User: The target is an SCP2 domain-containing protein from a Candidatus Lokiarchaeota archaeon: MMIDSNRISVILQSLESTDEQFKASINKIMKIGLEIANNSEDFIDEMACYDDFICHVYVKDLDFNLWIHHEHKRLSFNTNYYEEHSNDIRIVHFILKKDILKKIIHRKMSASEAYMKGFIDIEGNIADAMMIKNMLQYFFKLLARVVLN
The starting design is an 80-residue minibinder: DETLEEILERLAAKSPIVRRLHEKMKELKREHEESDDDEDDEEIADRIEDIVESVIRENGDTNPLRVAALIFLFLIYYPL

In silico complex, binder last:
Amino acid sequence: MMIDSNRISVILQSLESTDEQFKASINKIMKIGLEIANNSEDFIDEMACYDDFICHVYVKDLDFNLWIHHEHKRLSFNTNYYEEHSNDIRIVHFILKKDILKKIIHRKMSASEAYMKGFIDIEGNIADAMMIKNMLQYFFKLLARVVLN
Amino acid sequence: DETLEEILERLAAKSPIVRRLHEKMKELKREHEESDDDEDDEEIADRIEDIVESVIRENGDTNPLRVAALIFLFLIYYPL
């Protein structure tokens, strides 16, 4: 079957729109999540116990990058394609597909399970990856406390 | 380790606000799946924010951190 160029363009535009909606959703969720973290004294106090770090999430089937920075008790993020870093900065890269990221966000699959099954590649110090996992767990505990109190 | 659904169920058991929001979000999800509506993720996210703000206003709660926390939880629950 021969697909003409107009039909191919519509299909590609539809697929691009769905992926762009996912990227936009991640941006919105990150903005709200980091606003909560940066305005919660309990979370700020927890982050004061940790050195600065960079968490890089690469969604490889979308060629989408999420760079989360912890600097002086504050969190920020960007979605630039690339960042230059000095050798002194603690960086961990989490490389996965869109569908795996969705399962982890919904907590239908743990990050540890995904790692053991080969669905996530981790580049960097594993102790730092565990630190980031613990901070995310603490964030969800914070959410529960904020919601209930 | 709790799933997101299990977290929301636990919070709903302790908070009438969360219970009401969880029920509204289940209705929204069912409605969206059944309607074949062209509603995109941004439109759904706006509805979620409106629902959270409406329920909070009905209960006289003005804590902006709690509003943000509820919006965050239901934004990750529904579209993703």
Where do they meet?

Expert: The binder's fourth helix lies along a hydrophobic patch that includes the target's Ile29, Ile32, Ile36, Leu143 and Val146. Its N-terminal stretch and first helix run from target His106 and Arg107 to Leu148, while its third helix faces target Lys28. All structures and binding changes here are computer predictions, with no laboratory measurement behind them.

User: What does Leu4→His + Leu11→Met + Asp46→Trp do to the binder?

Expert: Predicted affinity is much lower. His4 loses the packing and backbone hydrogen bond that Leu4 has with target His106, and Trp46 gives up a salt bridge to target Lys28. Met11 keeps leucine's contacts and adds target Val147, so the other two substitutions look more suspect.

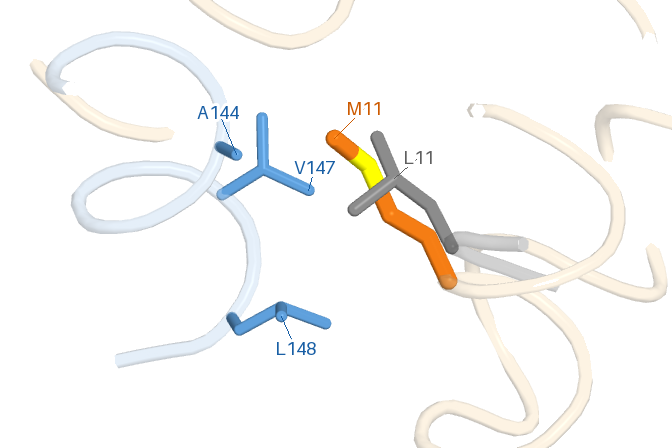
Leu11→Met beside Ala144, Val147 and Leu148, with the old side chain gray, the new one orange and target residues blue. Throughout, dashed lines are the polar contacts of just the one model drawn; only those that persist from model to model count as bonds in the text.

User: And Glu2→Asp + Ile7→Tyr + Ala69→Leu?

Expert: This mutant underperforms badly in silico, with no reliable binding arrangement. In the starting design, Glu2 and Ile7 contact target Arg107, and Ala69 rests against target Val146. Leucine may crowd that small space, though the cause cannot be isolated.

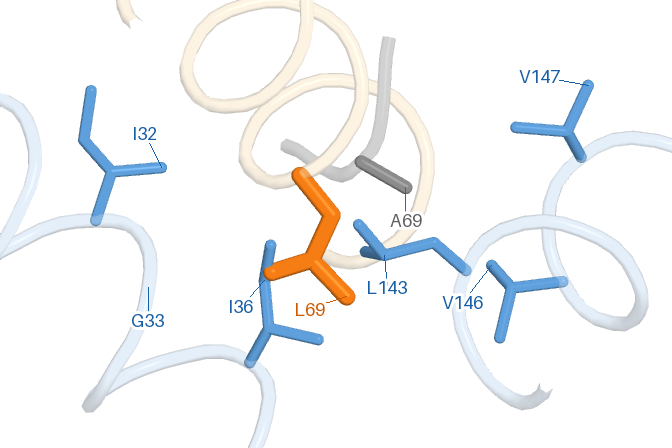
Ala69→Leu overlaid on the earlier pose, near target Ile32, Ile36, Leu143 and Val146.

User: How about Leu11→Phe + Ile71→Ala + Phe72→Leu?

Expert: It is expected to be a far weaker binder, and its placement is uncertain. The original Phe72 spans target Ile29, Ile32, Gly33, Ile36, Phe139 and Leu143, while Ile71 only grazes the target. Shrinking both could loosen the interface, or Phe11 could be too bulky beside target Ala144.

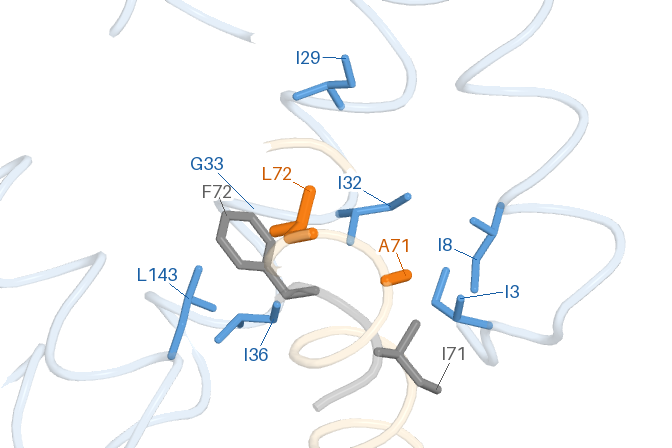
Phe72→Leu and Ile71→Ala with target residues including Ile29, Ile32, Ile36 and Leu143.

User: What happens with Thr3→Gln + Ala45→Gln + Leu65→Ile?

Expert: Predicted affinity is essentially unchanged, so the starting design stays. Gln45 adds a hydrogen bond to target Ser25, Ile65 keeps target Val146 but trades Ile36 for Asn39, and Gln3 remains peripheral. Binder Leu4 also shifts from target His106 to Arg107, so gains and losses may cancel.

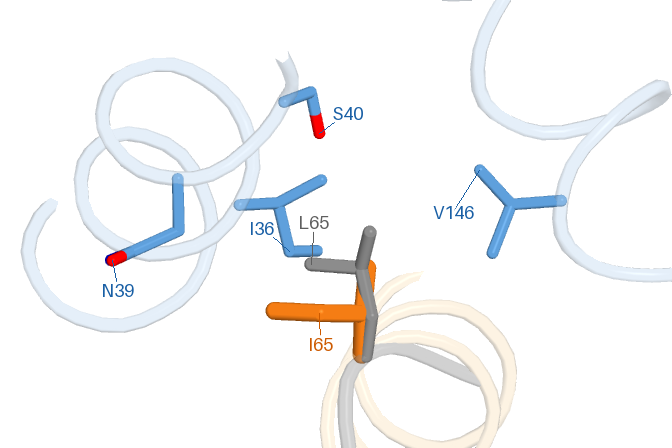
Leu65→Ile near target Ile36, Asn39, Ser40 and Val146.

User: What about Lys14→Met + Glu49→Ala + Leu75→Phe?

Expert: The mutant underperforms in silico. Met14 still meets target Leu148, and Phe75 extends its packing from target Lys28 to Ser25 and Ile29. Ala49, however, cannot form glutamate's salt bridge with Lys28, a loss that may outweigh the extra packing.

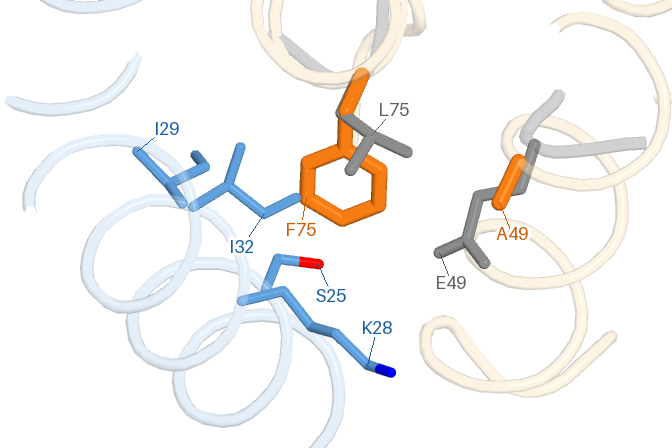
Leu75→Phe and Glu49→Ala around target Ser25, Lys28, Ile29 and Ile32.

User: How does Asp41→His + Phe72→Ile + Leu80→Thr fare?

Expert: Predicted affinity is far lower, and no trustworthy complex emerges. The substitutions alter Asp41's contact with target Gln21, Phe72's broad hydrophobic footprint, and Leu80's packing against target Phe22, Ile29 and His106. Reducing two hydrophobic side chains together may be too much.

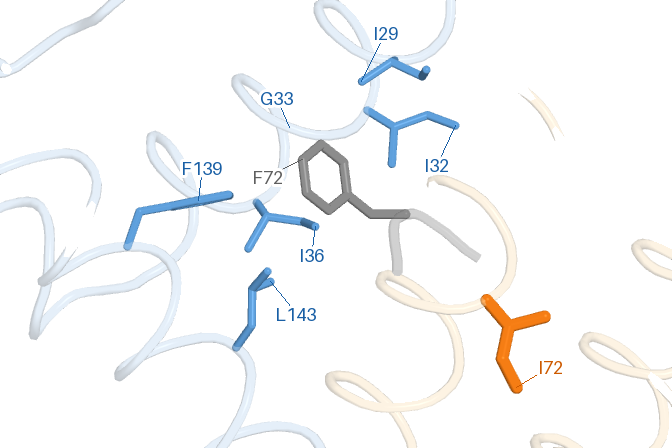
Phe72→Ile overlaid on the earlier pose, among target Ile29, Ile32, Ile36, Phe139 and Leu143.

User: And Asp46→Ser + Ile76→Arg + Tyr77→Gly?

Expert: A much weaker binder is expected, with no dependable pose. Ile76 normally nestles among target Ile29, Ile105 and Phe140, where a charged arginine would probably be costly to bury. Ser46 also removes the charge that pairs with target Lys28, and Gly77 may destabilize the helix.

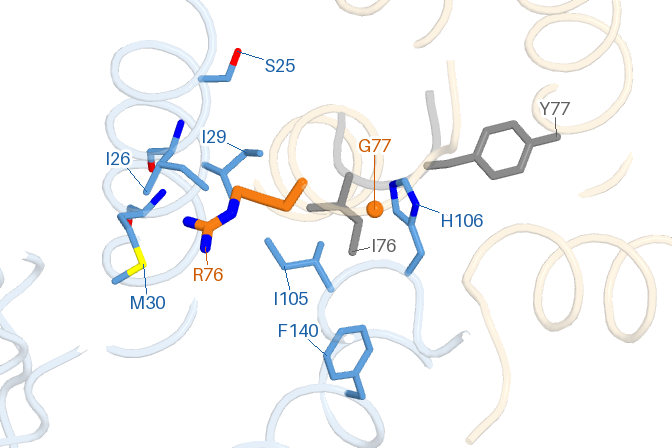
Ile76→Arg and Tyr77→Gly overlaid on the earlier pose, near target Ile29, Ile105, His106 and Phe140.

User: What comes of Leu4→Gly + Leu11→Val + Lys14→Ser?

Expert: It underperforms by a wide margin in silico. Gly4 lets go of target His106 and Ser14 hardly reaches target Leu148, although Val11 still packs against Ala144, Val147 and Leu148 there. All three residues favor helices less than the originals, so the first helix may suffer too.

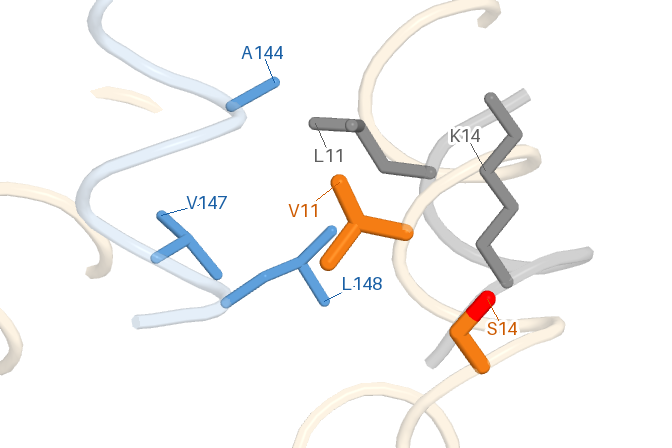
Leu11→Val and Lys14→Ser facing target Ala144, Val147 and Leu148.

User: What about Asp1→Met + Ile7→Met + Leu80→Asn?

Expert: Predicted affinity is higher, making this the best design so far. Where Asp1 has no steady contact, Met1 lies against target Arg107, Met109 and Ser110. Position 7 moves from target Arg107 to Phe140 and Ala144, nonpolar partners suited to a flexible methionine. Together these plausibly outweigh Asn80 giving up leucine's packing and Leu4 leaving target His106.

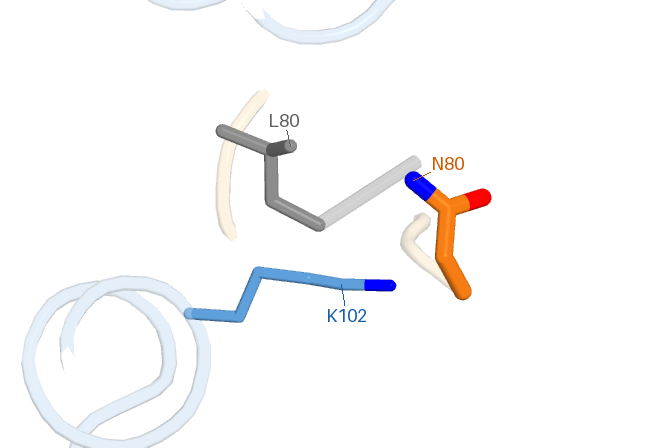
Leu80→Asn near target Lys102, with the old binder overlaid on the new pose.

User: On that design, what does Met7→Lys + Asp41→Leu + Arg66→Met do?

Expert: It is expected to be a much weaker binder, and its position on the target is unresolved. Lys7 would bring charge to target Phe140 and Ala144. Met66 lacks the side-chain donors with which arginine can hydrogen-bond to the backbone of target Val146, Val147 and Asn149. Either could hurt, and Leu41's share is unknown.

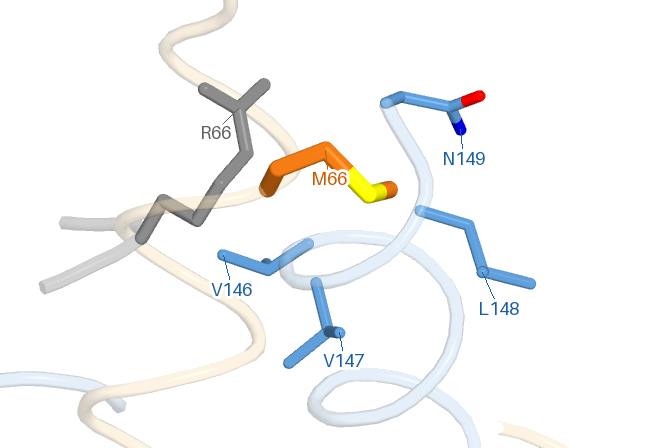
Arg66→Met overlaid on the earlier pose, beside target Val146, Val147, Leu148 and Asn149.

User: And Asp41→Val + Arg66→Lys + Pro79→Leu?

Expert: This one outperforms in silico and becomes the best design so far. Pro79 only brushes target His106, whereas Leu79 reaches Phe22, Ile29 and Ile105, partly covering the patch that binder Leu80 has vacated. Val41 packs against target Gln21, Ala24 and Ser25, while Lys66 retains hydrogen bonds to the backbone of target Val147 and Asn149. Binder Leu4 also returns to target His106. Added nonpolar packing probably helps, but the credit cannot be divided.

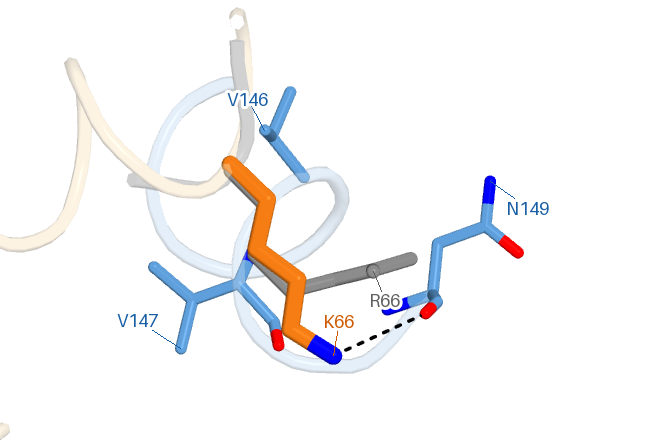
Arg66→Lys beside target Val146, Val147 and Asn149.

User: How does Asp40→Asn + Leu73→Trp + Tyr77→Ser compare with that?

Expert: Predicted affinity is lower. Positions 40 and 77 stay at the fringe. Trp73 keeps target Leu143 and adds Ala144, but binder Met7 loses its own contact with Ala144, suggesting that the large ring displaces a useful neighbor.

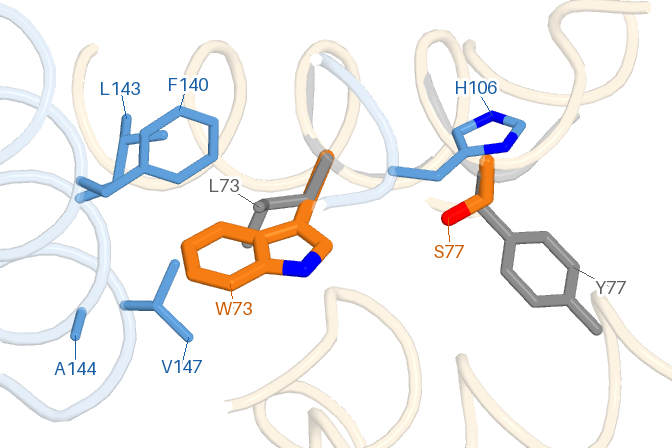
Leu73→Trp and Tyr77→Ser near target His106, Phe140, Leu143 and Ala144.

User: What about Leu4→Val + Val18→Ala + Val67→Lys?

Expert: It performs about the same in silico and is not carried forward. Val4 preserves the packing and backbone hydrogen bond with target His106 and adds Arg107, so a smaller aliphatic residue seems sufficient. Positions 18 and 67 have little or no target contact either way.

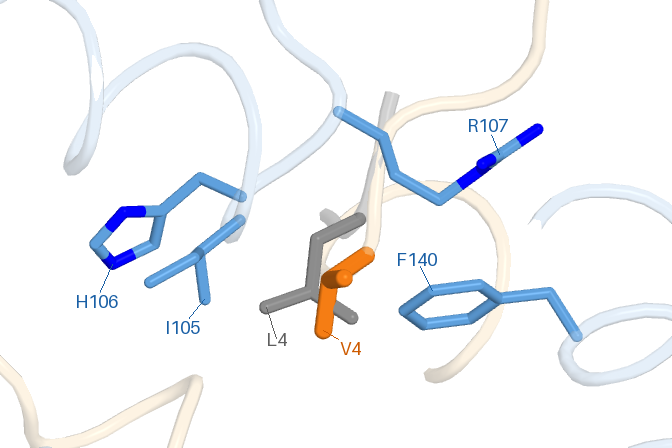
Leu4→Val near target Ile105, His106, Arg107 and Phe140.

User: And Asp37→Ser + Glu42→Asp + Thr62→Ser?

Expert: Expected binding strength hardly moves, and the best design so far stands. In that design Glu42 forms a salt bridge with target Lys28, and the shorter Asp42 maintains it. Loop positions 37 and 62 make no steady target contact before or after.

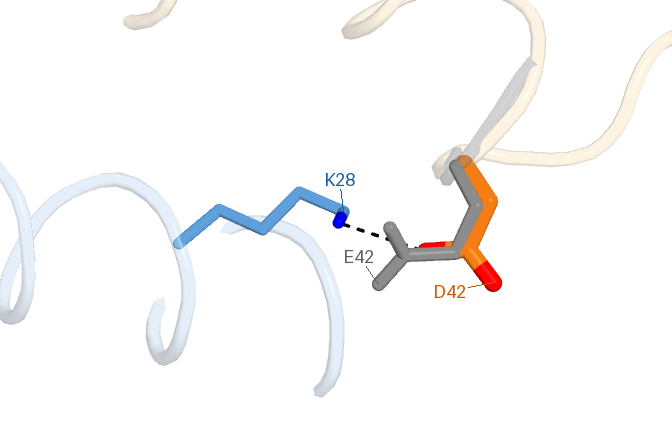
Glu42→Asp facing target Lys28.

User: What does Ala45→Gln + Phe72→Val + Leu73→Met do?

Expert: Predicted affinity stays level, so nothing is adopted. Val72 keeps target Ile29, Ile32, Ile36 and Leu143 but loses Gly33 and Phe139. Met73 holds on to Leu143, and Gln45 hydrogen-bonds to target Ser25, while binder Glu42 loses its salt bridge. A ring at 72 is therefore dispensable in this setting. The earlier leucine and isoleucine mutants differ elsewhere too, so their losses cannot be pinned on that position.

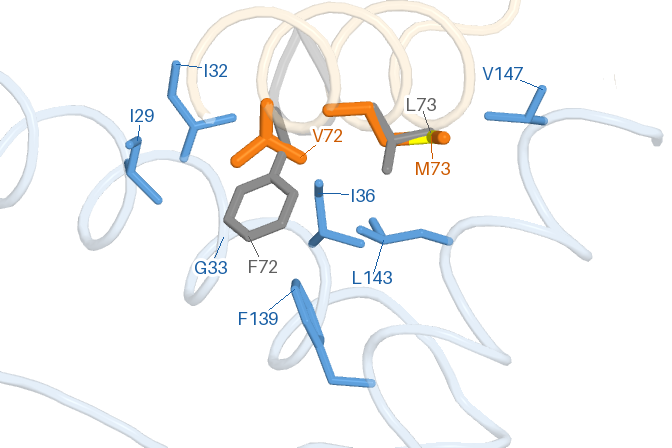
Phe72→Val and Leu73→Met against target Ile29, Ile32, Ile36, Phe139 and Leu143.

User: How about Asp40→Ser + Glu42→Asp + Ala68→Glu?

Expert: It is expected to be neither a stronger nor a weaker binder. Ser40 drops a marginal contact with target Gln21, and Asp42 again pairs with target Lys28. Glu68 still packs against target Ile36 but approaches the like-charged Glu35, with no evident net penalty.

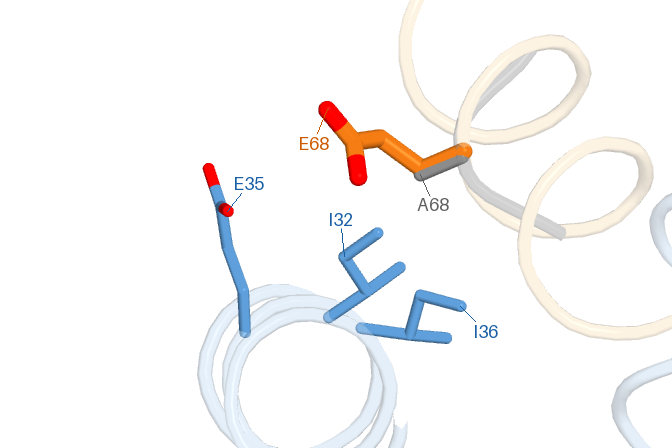
Ala68→Glu near target Ile32, Glu35 and Ile36.

User: Which design is best overall?

Expert: The one carrying Asp1→Met + Ile7→Met + Asp41→Val + Arg66→Lys + Pro79→Leu + Leu80→Asn. It has a confidently modelled interface and higher predicted affinity than the start: METLEEMLERLAAKSPIVRRLHEKMKELKREHEESDDDEDVEEIADRIEDIVESVIRENGDTNPLKVAALIFLFLIYYLN

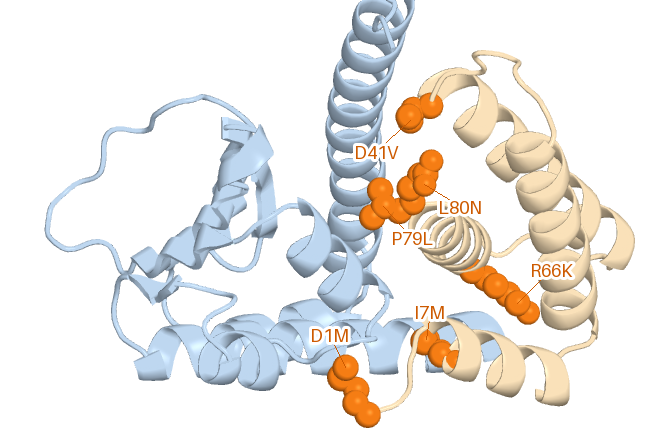
The final complex, with the target pale blue, the binder pale orange and substituted side chains as orange spheres.

User: What does this target want from a binder?

Expert: The predictions favor a continuous nonpolar face. Binder positions 65, 69, 70, 72, 73 and 76 cover the central patch, with Phe or Val at 72, Leu or Met at 73 and Ile at 76. The improved designs extend that face through Met1, Met7, Val41 and Leu79. An aliphatic residue suits position 4 against target His106, and Leu11 and Lys14 cover target Leu148.

At the edges, the predictions favor a hydrogen-bond donor such as Lys or Arg at 66 for the target's C-terminal backbone. An acidic partner for target Lys28 also recurs, though one mutant loses it without a net cost.

They argue against charge at 7 or 76, extra bulk at 69 or 73, and glycine in the contacting helices. Each of those warnings is an inference, because every mutant combines several substitutions.